# Antibody mutations at the surface of a DUF4258 protein

The target, a DUF4258 domain-containing protein from Desulfonatronovibrionaceae, posed a mixed chemical problem. Its site spanned helix, strand and loop, with acidic and basic side chains among prolines and aromatic rings, so a binder had to accommodate both charged and nonpolar surface. All structures and outcomes were computed, with predicted interface quality standing in for laboratory measurements of binding.

Target sequence: MSPKPVTIIPIARKKLSQRGVDESMVFETIQEPDQLVEGTKGRAVAQRKYFFDDTIYLLRVVYEEEDNQLTVITGYFTSQVSRYWEEQQHED

Starting antibody Fv: VH: QVQLVESGGGVVQPGRSLRLSCAASGFTLSDYSMHWVRQAPGKGLEWVAVIRKSKGTKYYADSVKGRFTISRDNSKNTLYLQMNSLRAEDTAVYYCARLSPDSKYSVNALDIWGQGTMVTVSS VL: DIQMTQSPSTLSASVGDRVTITCRASQSIYNLLAWYQQKPGKAPKLLIYKASNLQSGVPLRFSGSGSGTEFTLTISSLQPDDFATYYCQQNLYTTTFGQGTKVEIK

Numbering runs sequentially along each chain. Antibody residues are marked heavy or light; unmarked residues belong to the target. Each design was made from, and compared with, the best so far, called the incumbent.

## Heavy S33N and heavy K53G

Heavy S33, in CDR-H1, hydrogen-bonded to E32, and heavy K53, in CDR-H2, formed a salt bridge with D34. The double mutant scored far below the starting antibody and could not be placed reliably. Either mutation might have disturbed recognition of these acids.

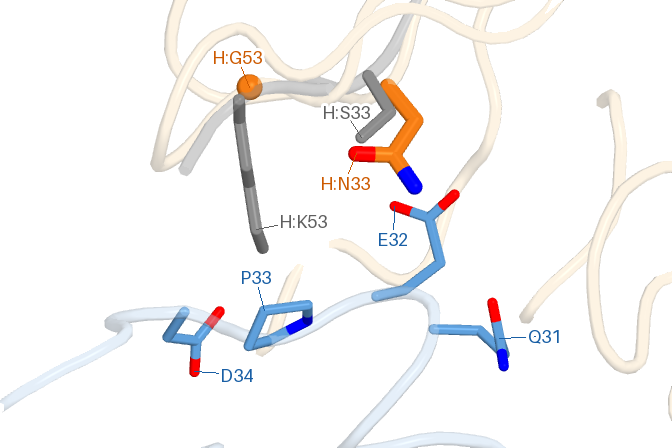
Heavy S33N and K53G laid onto the earlier pose near E32 and D34, with old side chains gray, new ones orange and target residues blue. The close-ups each come from a single predicted structure, whose polar contacts are dashed; some don't hold up in repeat predictions, and the text doesn't count them.

## Heavy S33H

Histidine alone replaced the serine that bonded to E32. This design ranked far lower than the incumbent, with no dependable binding mode. The ring may have been too bulky for the space beside E32.

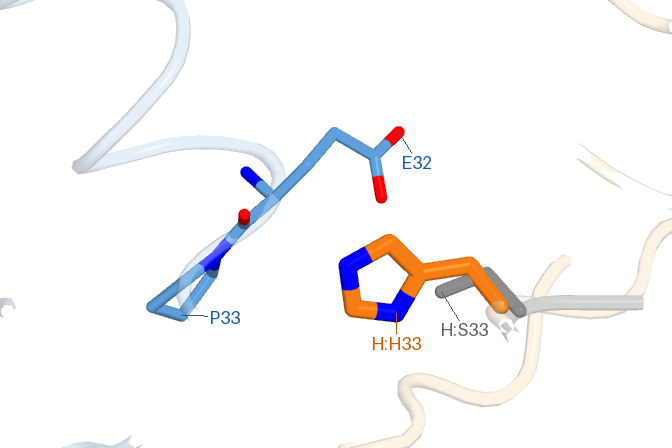
Heavy S33H beside E32 and P33.

## Heavy R52P

Heavy R52, in CDR-H2, lay against Q31 and E32, hydrogen-bonding to the side chain and backbone of Q31 and pairing with the E32 charge. Proline scored far below arginine, and the complex was left uncertain. It could supply neither the charge nor the hydrogen-bond donors, and may also have distorted the loop.

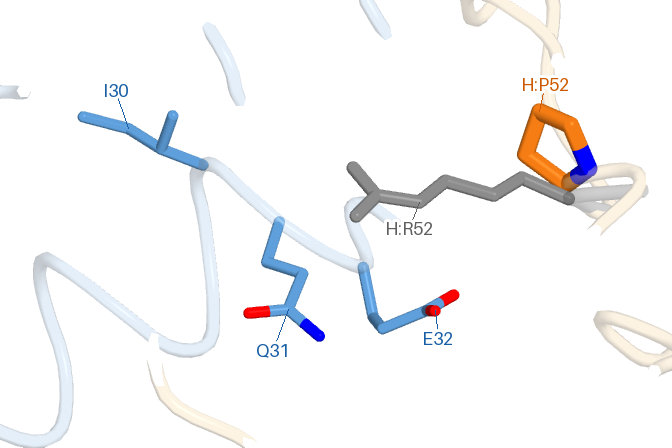
Heavy R52P near I30, Q31 and E32.

## Heavy S54Y and light Y93F

Heavy S54, in CDR-H2, touched P33. Light Y93, in CDR-L3, rested on P5, V6 and F27 and hydrogen-bonded to the V6 backbone. Together the mutations ranked lower. Heavy Y54 additionally reached Q35 and L36, bonding to the L36 backbone, while light F93 kept the packing without the hydrogen bond. That loss may have outweighed the gains, although other contacts also disappeared, including one from heavy R52 to Q31.

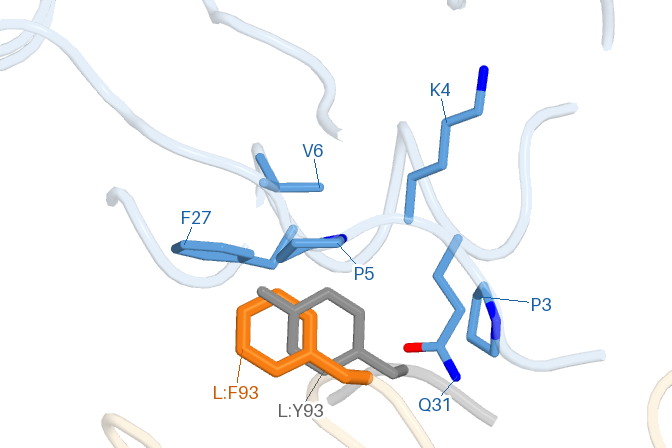
Light Y93F among P5, V6 and F27.

## Heavy S103V

Heavy S103, in CDR-H3, made a backbone-to-backbone hydrogen bond with F51. Valine scored above serine and entered the incumbent. It preserved that bond and added packing against K49 and Y50, suggesting that this strand offered room for a compact nonpolar group.

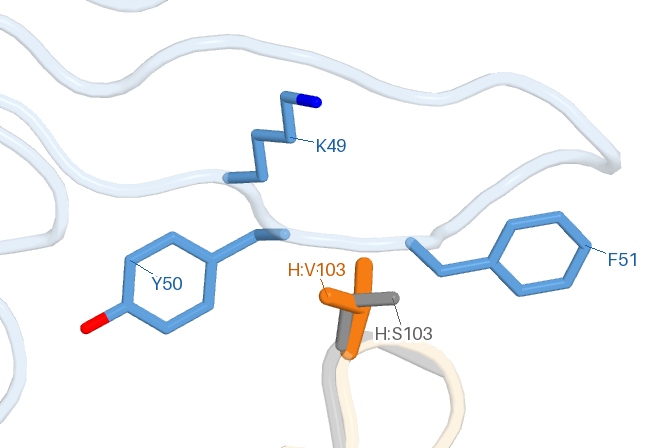
Heavy S103V alongside K49, Y50 and F51.

## Light Y93V

In the new incumbent, light Y93 covered P3, P5, V6 and F27 and still bonded to the V6 backbone. With valine there, the design ranked lower. The short side chain only grazed P3 and Q31, apparently unable to span the patch. New contacts elsewhere, with Q31, H90 and D92, did not compensate.

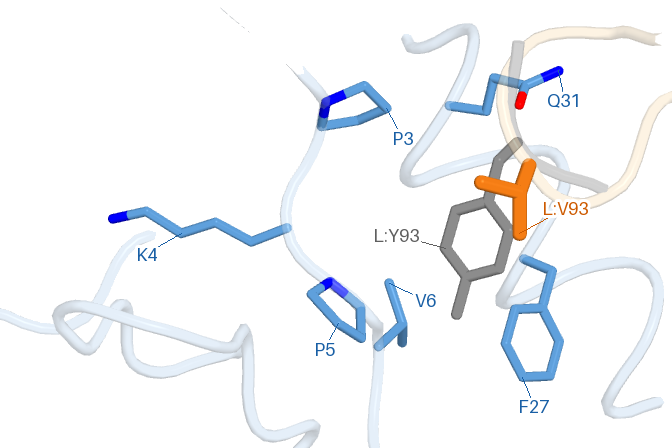
Light Y93V near P3, P5, V6, F27 and Q31.

## Heavy K53R and heavy V103P

Heavy K53 paired with D34, while heavy V103 contacted K49, Y50 and the F51 backbone. This combination scored above the incumbent and replaced it. Proline retained valine's contacts. Arginine formed salt bridges with both E32 and D34 and hydrogen bonds to the E32 and P33 backbone, despite approaching the like-charged R48. Its broad guanidinium group plausibly helped, but so might a stiffer CDR-H3.

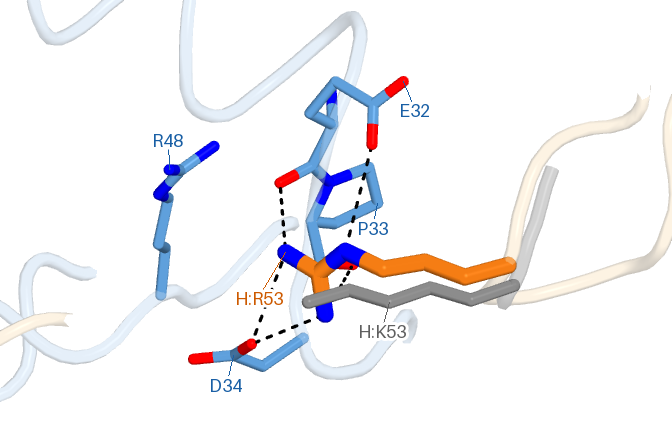
Heavy K53R among E32, P33, D34 and R48.

## Heavy K58H

Heavy K58, in CDR-H2, only brushed M1. Histidine ranked lower, made no persistent target contact, and came with the loss of packing between light Y93 and P3. These small changes did not clearly explain the result.

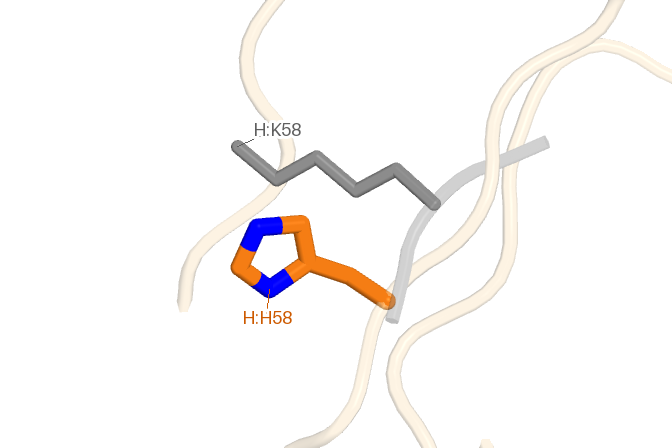
Heavy K58H, with no target residue close enough to be drawn.

## Heavy N108Q and light L32F

Heavy N108, in CDR-H3, lay against E28 and hydrogen-bonded to it; light L32, in CDR-L1, touched S24. Enlarging both gave a design that scored far below the incumbent. Glutamine scarcely met E28, and phenylalanine spread across S24, F27 and E28. Light Y30 lost its packing on E23, and light Y93 on F27, possibly reflecting crowding along the helix.

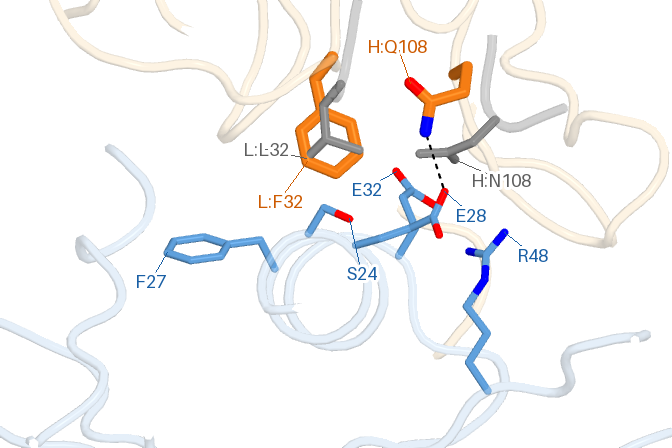
Light L32F and heavy N108Q around S24, F27 and E28.

## Light T94E

Light T94, in CDR-L3, sat against P3. The glutamate design ranked far lower, even though it kept that contact and gained a hydrogen bond to S2. Heavy R52 stopped packing on Q31. Placing a charge against proline may have been costly, but the contacts did not account for so large a drop.

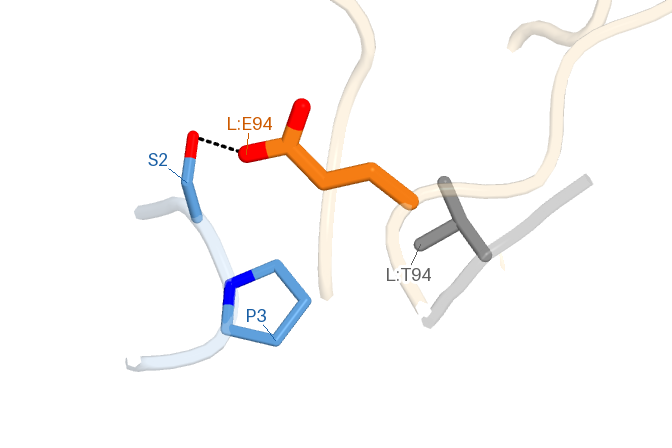
Light T94E beside S2 and P3.

## Heavy R53A and heavy P101I

Heavy R53 engaged E32, P33 and D34, whereas heavy P101, in CDR-H3, had only marginal contact with R48. The pair of mutations scored below the incumbent. Neither new residue held a steady contact. Losing arginine's salt bridges seemed the likelier cause, though removing proline could also have altered the loop.

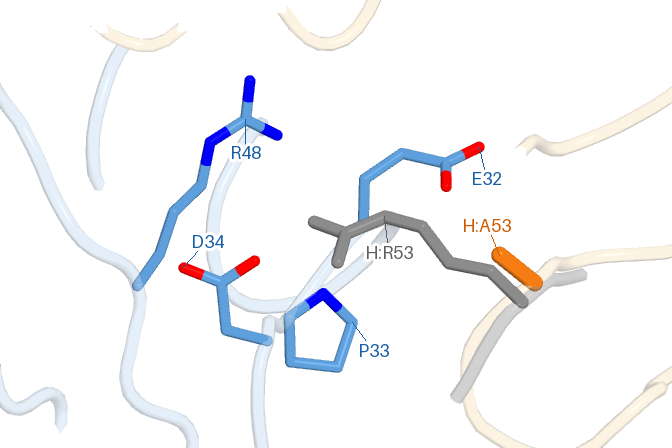
Heavy R53A near E32, P33, D34 and R48.

## Heavy S54F and heavy L99K

Heavy S54 touched P33, and heavy L99, in CDR-H3, lay against E32. The design ranked higher, and both mutations were carried forward. Phenylalanine covered P33, D34, Q35 and L36. Lysine kept its packing on E32 and formed a salt bridge there, while heavy R52 lost its own bridge and gained a hydrogen bond to Q31. Wider coverage, charge pairing or both could explain the gain.

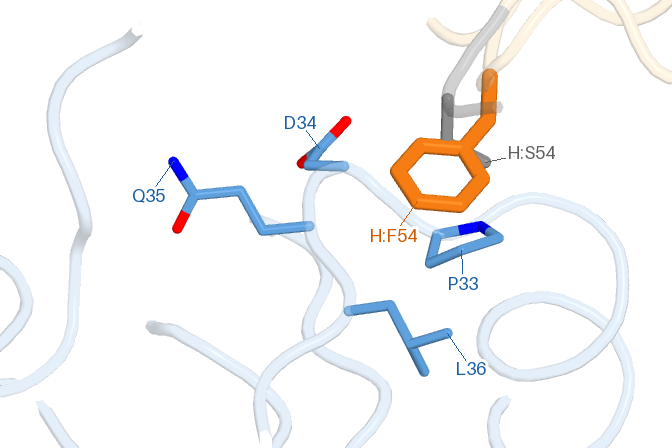
Heavy S54F over P33, D34, Q35 and L36.

## Heavy R53E

This mutation reversed the charge of the arginine that bridged E32 and D34 close to R48. It scored far below the incumbent. Glutamate paired with R48, but in a different overall pose. Repulsion by the two acids probably outweighed the benefit of complementing one basic neighbor.

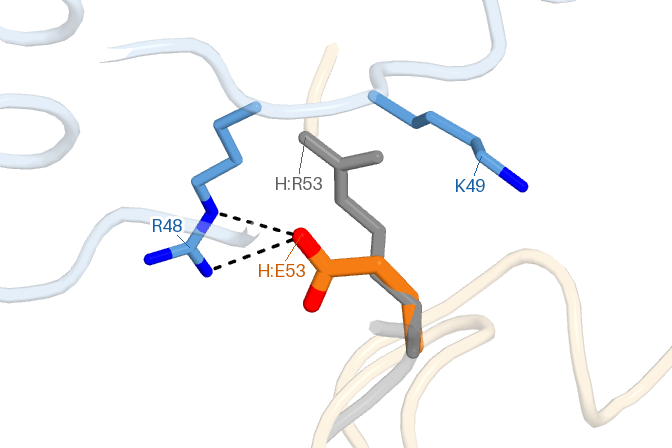
Heavy R53E near R48 and K49, with the old binder laid onto the new pose.

## Heavy R53I and light Y93F

Heavy R53 paired with E32 and D34, and light Y93 bonded to the V6 backbone amid its nonpolar contacts. The double mutant ranked far lower and yielded no trustworthy pose. Neither replacement could make those polar interactions, so the antibody may have lost two separate anchors.

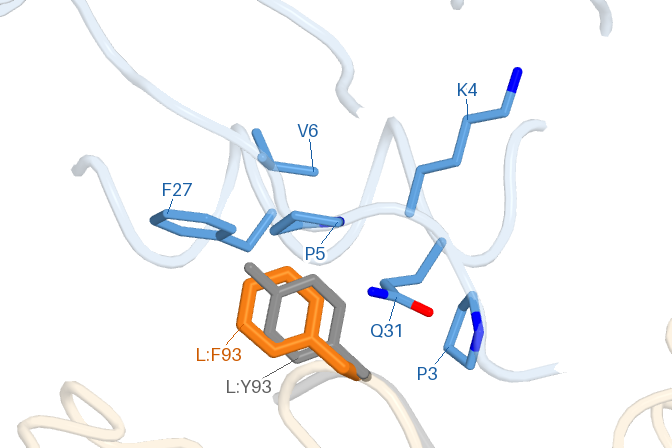
Light Y93F near P3, P5, V6 and F27.

## Heavy S33R and heavy K104V

Heavy S33 still bonded to E32, and heavy K104, in CDR-H3, rested on F51. The resulting design scored far below the incumbent, its placement unresolved. Arginine's charge suited E32, but like asparagine and histidine it was larger than serine, again suggesting limited space. Valine's contribution could not be separated.

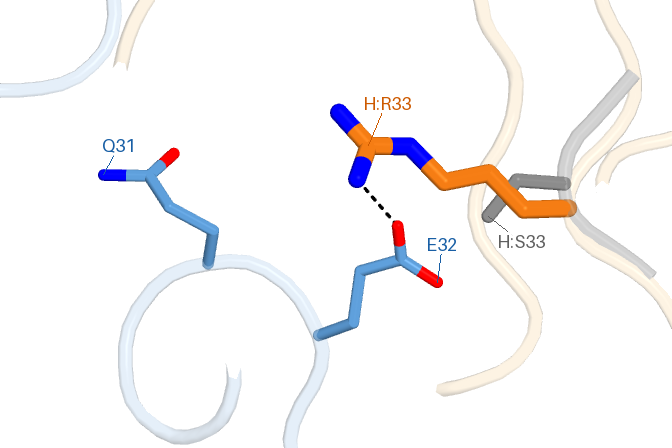
Heavy S33R beside Q31 and E32.

## Heavy K99H and light Y93M

Heavy K99 formed a salt bridge with E32, while light Y93 spanned P3, P5, V6 and F27. These mutations ranked lower. Histidine touched E32 without the bridge; heavy R52 took it over but lost its hydrogen bonds to Q31. Methionine contacted V6, F27, I30 and Q31, leaving both prolines and the backbone bond behind. Either rearrangement could have been responsible.

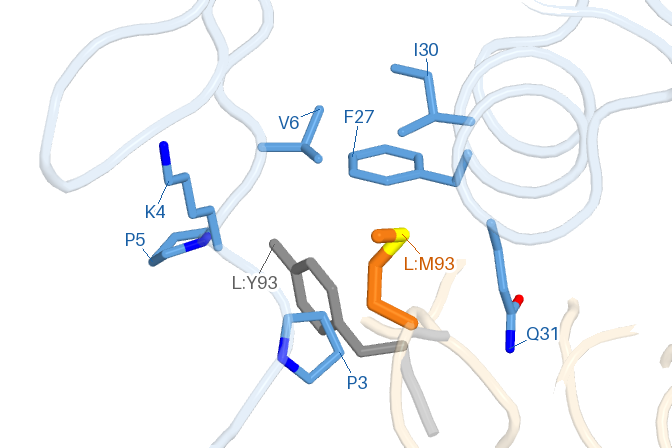
Light Y93M among V6, F27, I30 and Q31.

## Heavy K104H and light Y93W

Heavy K104 leaned on F51, and light Y93 combined ring packing with its bond to V6. Their replacements scored far below the incumbent. Histidine still met F51. Tryptophan touched P5, V6, F27 and Q31 but lost P3 and the hydrogen bond, and heavy N108 no longer bonded to E28. The larger ring may have shifted the interface, though histidine's role remained open.

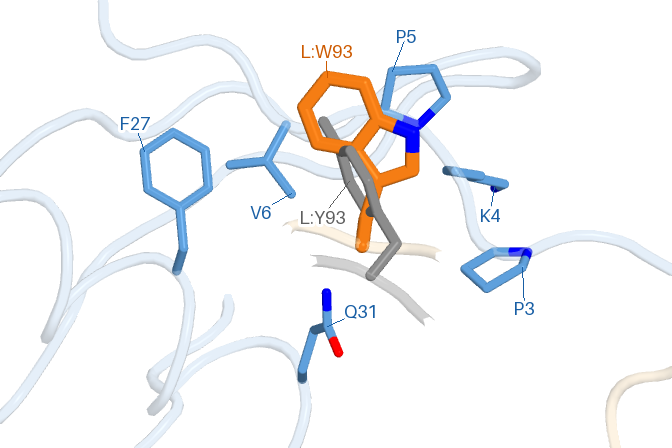
Light Y93W among P5, V6, F27 and Q31.

## The resulting antibody

The best design carried heavy K53R, S54F, L99K and S103P, with the light chain unchanged. It scored far above the starting antibody, and its interface was predicted with confidence.

Final sequence: VH: QVQLVESGGGVVQPGRSLRLSCAASGFTLSDYSMHWVRQAPGKGLEWVAVIRRFKGTKYYADSVKGRFTISRDNSKNTLYLQMNSLRAEDTAVYYCARKSPDPKYSVNALDIWGQGTMVTVSS VL: DIQMTQSPSTLSASVGDRVTITCRASQSIYNLLAWYQQKPGKAPKLLIYKASNLQSGVPLRFSGSGSGTEFTLTISSLQPDDFATYYCQQNLYTTTFGQGTKVEIK

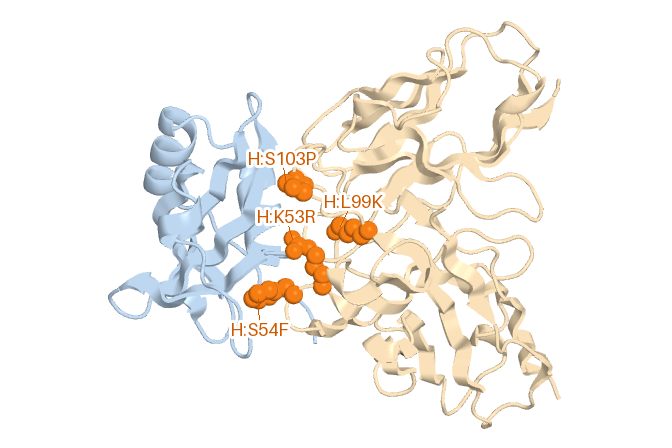
The whole final complex, with the target pale blue, the antibody pale orange and side chains differing from the start as orange spheres.

## What the target asked of a binder

The predictions favored basic and hydrogen-bonding groups around Q31, E32 and D34: arginine at heavy 52 and 53, lysine at heavy 99 and a small serine at heavy 33. They favored compact nonpolar packing on K49 and Y50 from heavy 103, with the backbone bond to F51 intact. Phenylalanine at heavy 54 covered P33 through L36, although its benefit, like that of heavy K99, was never isolated.

Tyrosine was preferred at light 93, apparently because it both covered the P3, P5, V6 and F27 patch and bonded to the V6 backbone. Light Y30, L32 and K50, with heavy S106 and N108, held the helix from E23 to E28.

The predictions disfavored larger residues at heavy 33, proline at heavy 52, histidine at heavy 58, glutamate at heavy 53 or light 94, and enlarging heavy 108 and light 32 together. Every design lacking a positive charge at heavy 53 or tyrosine at light 93 ranked lower than its incumbent.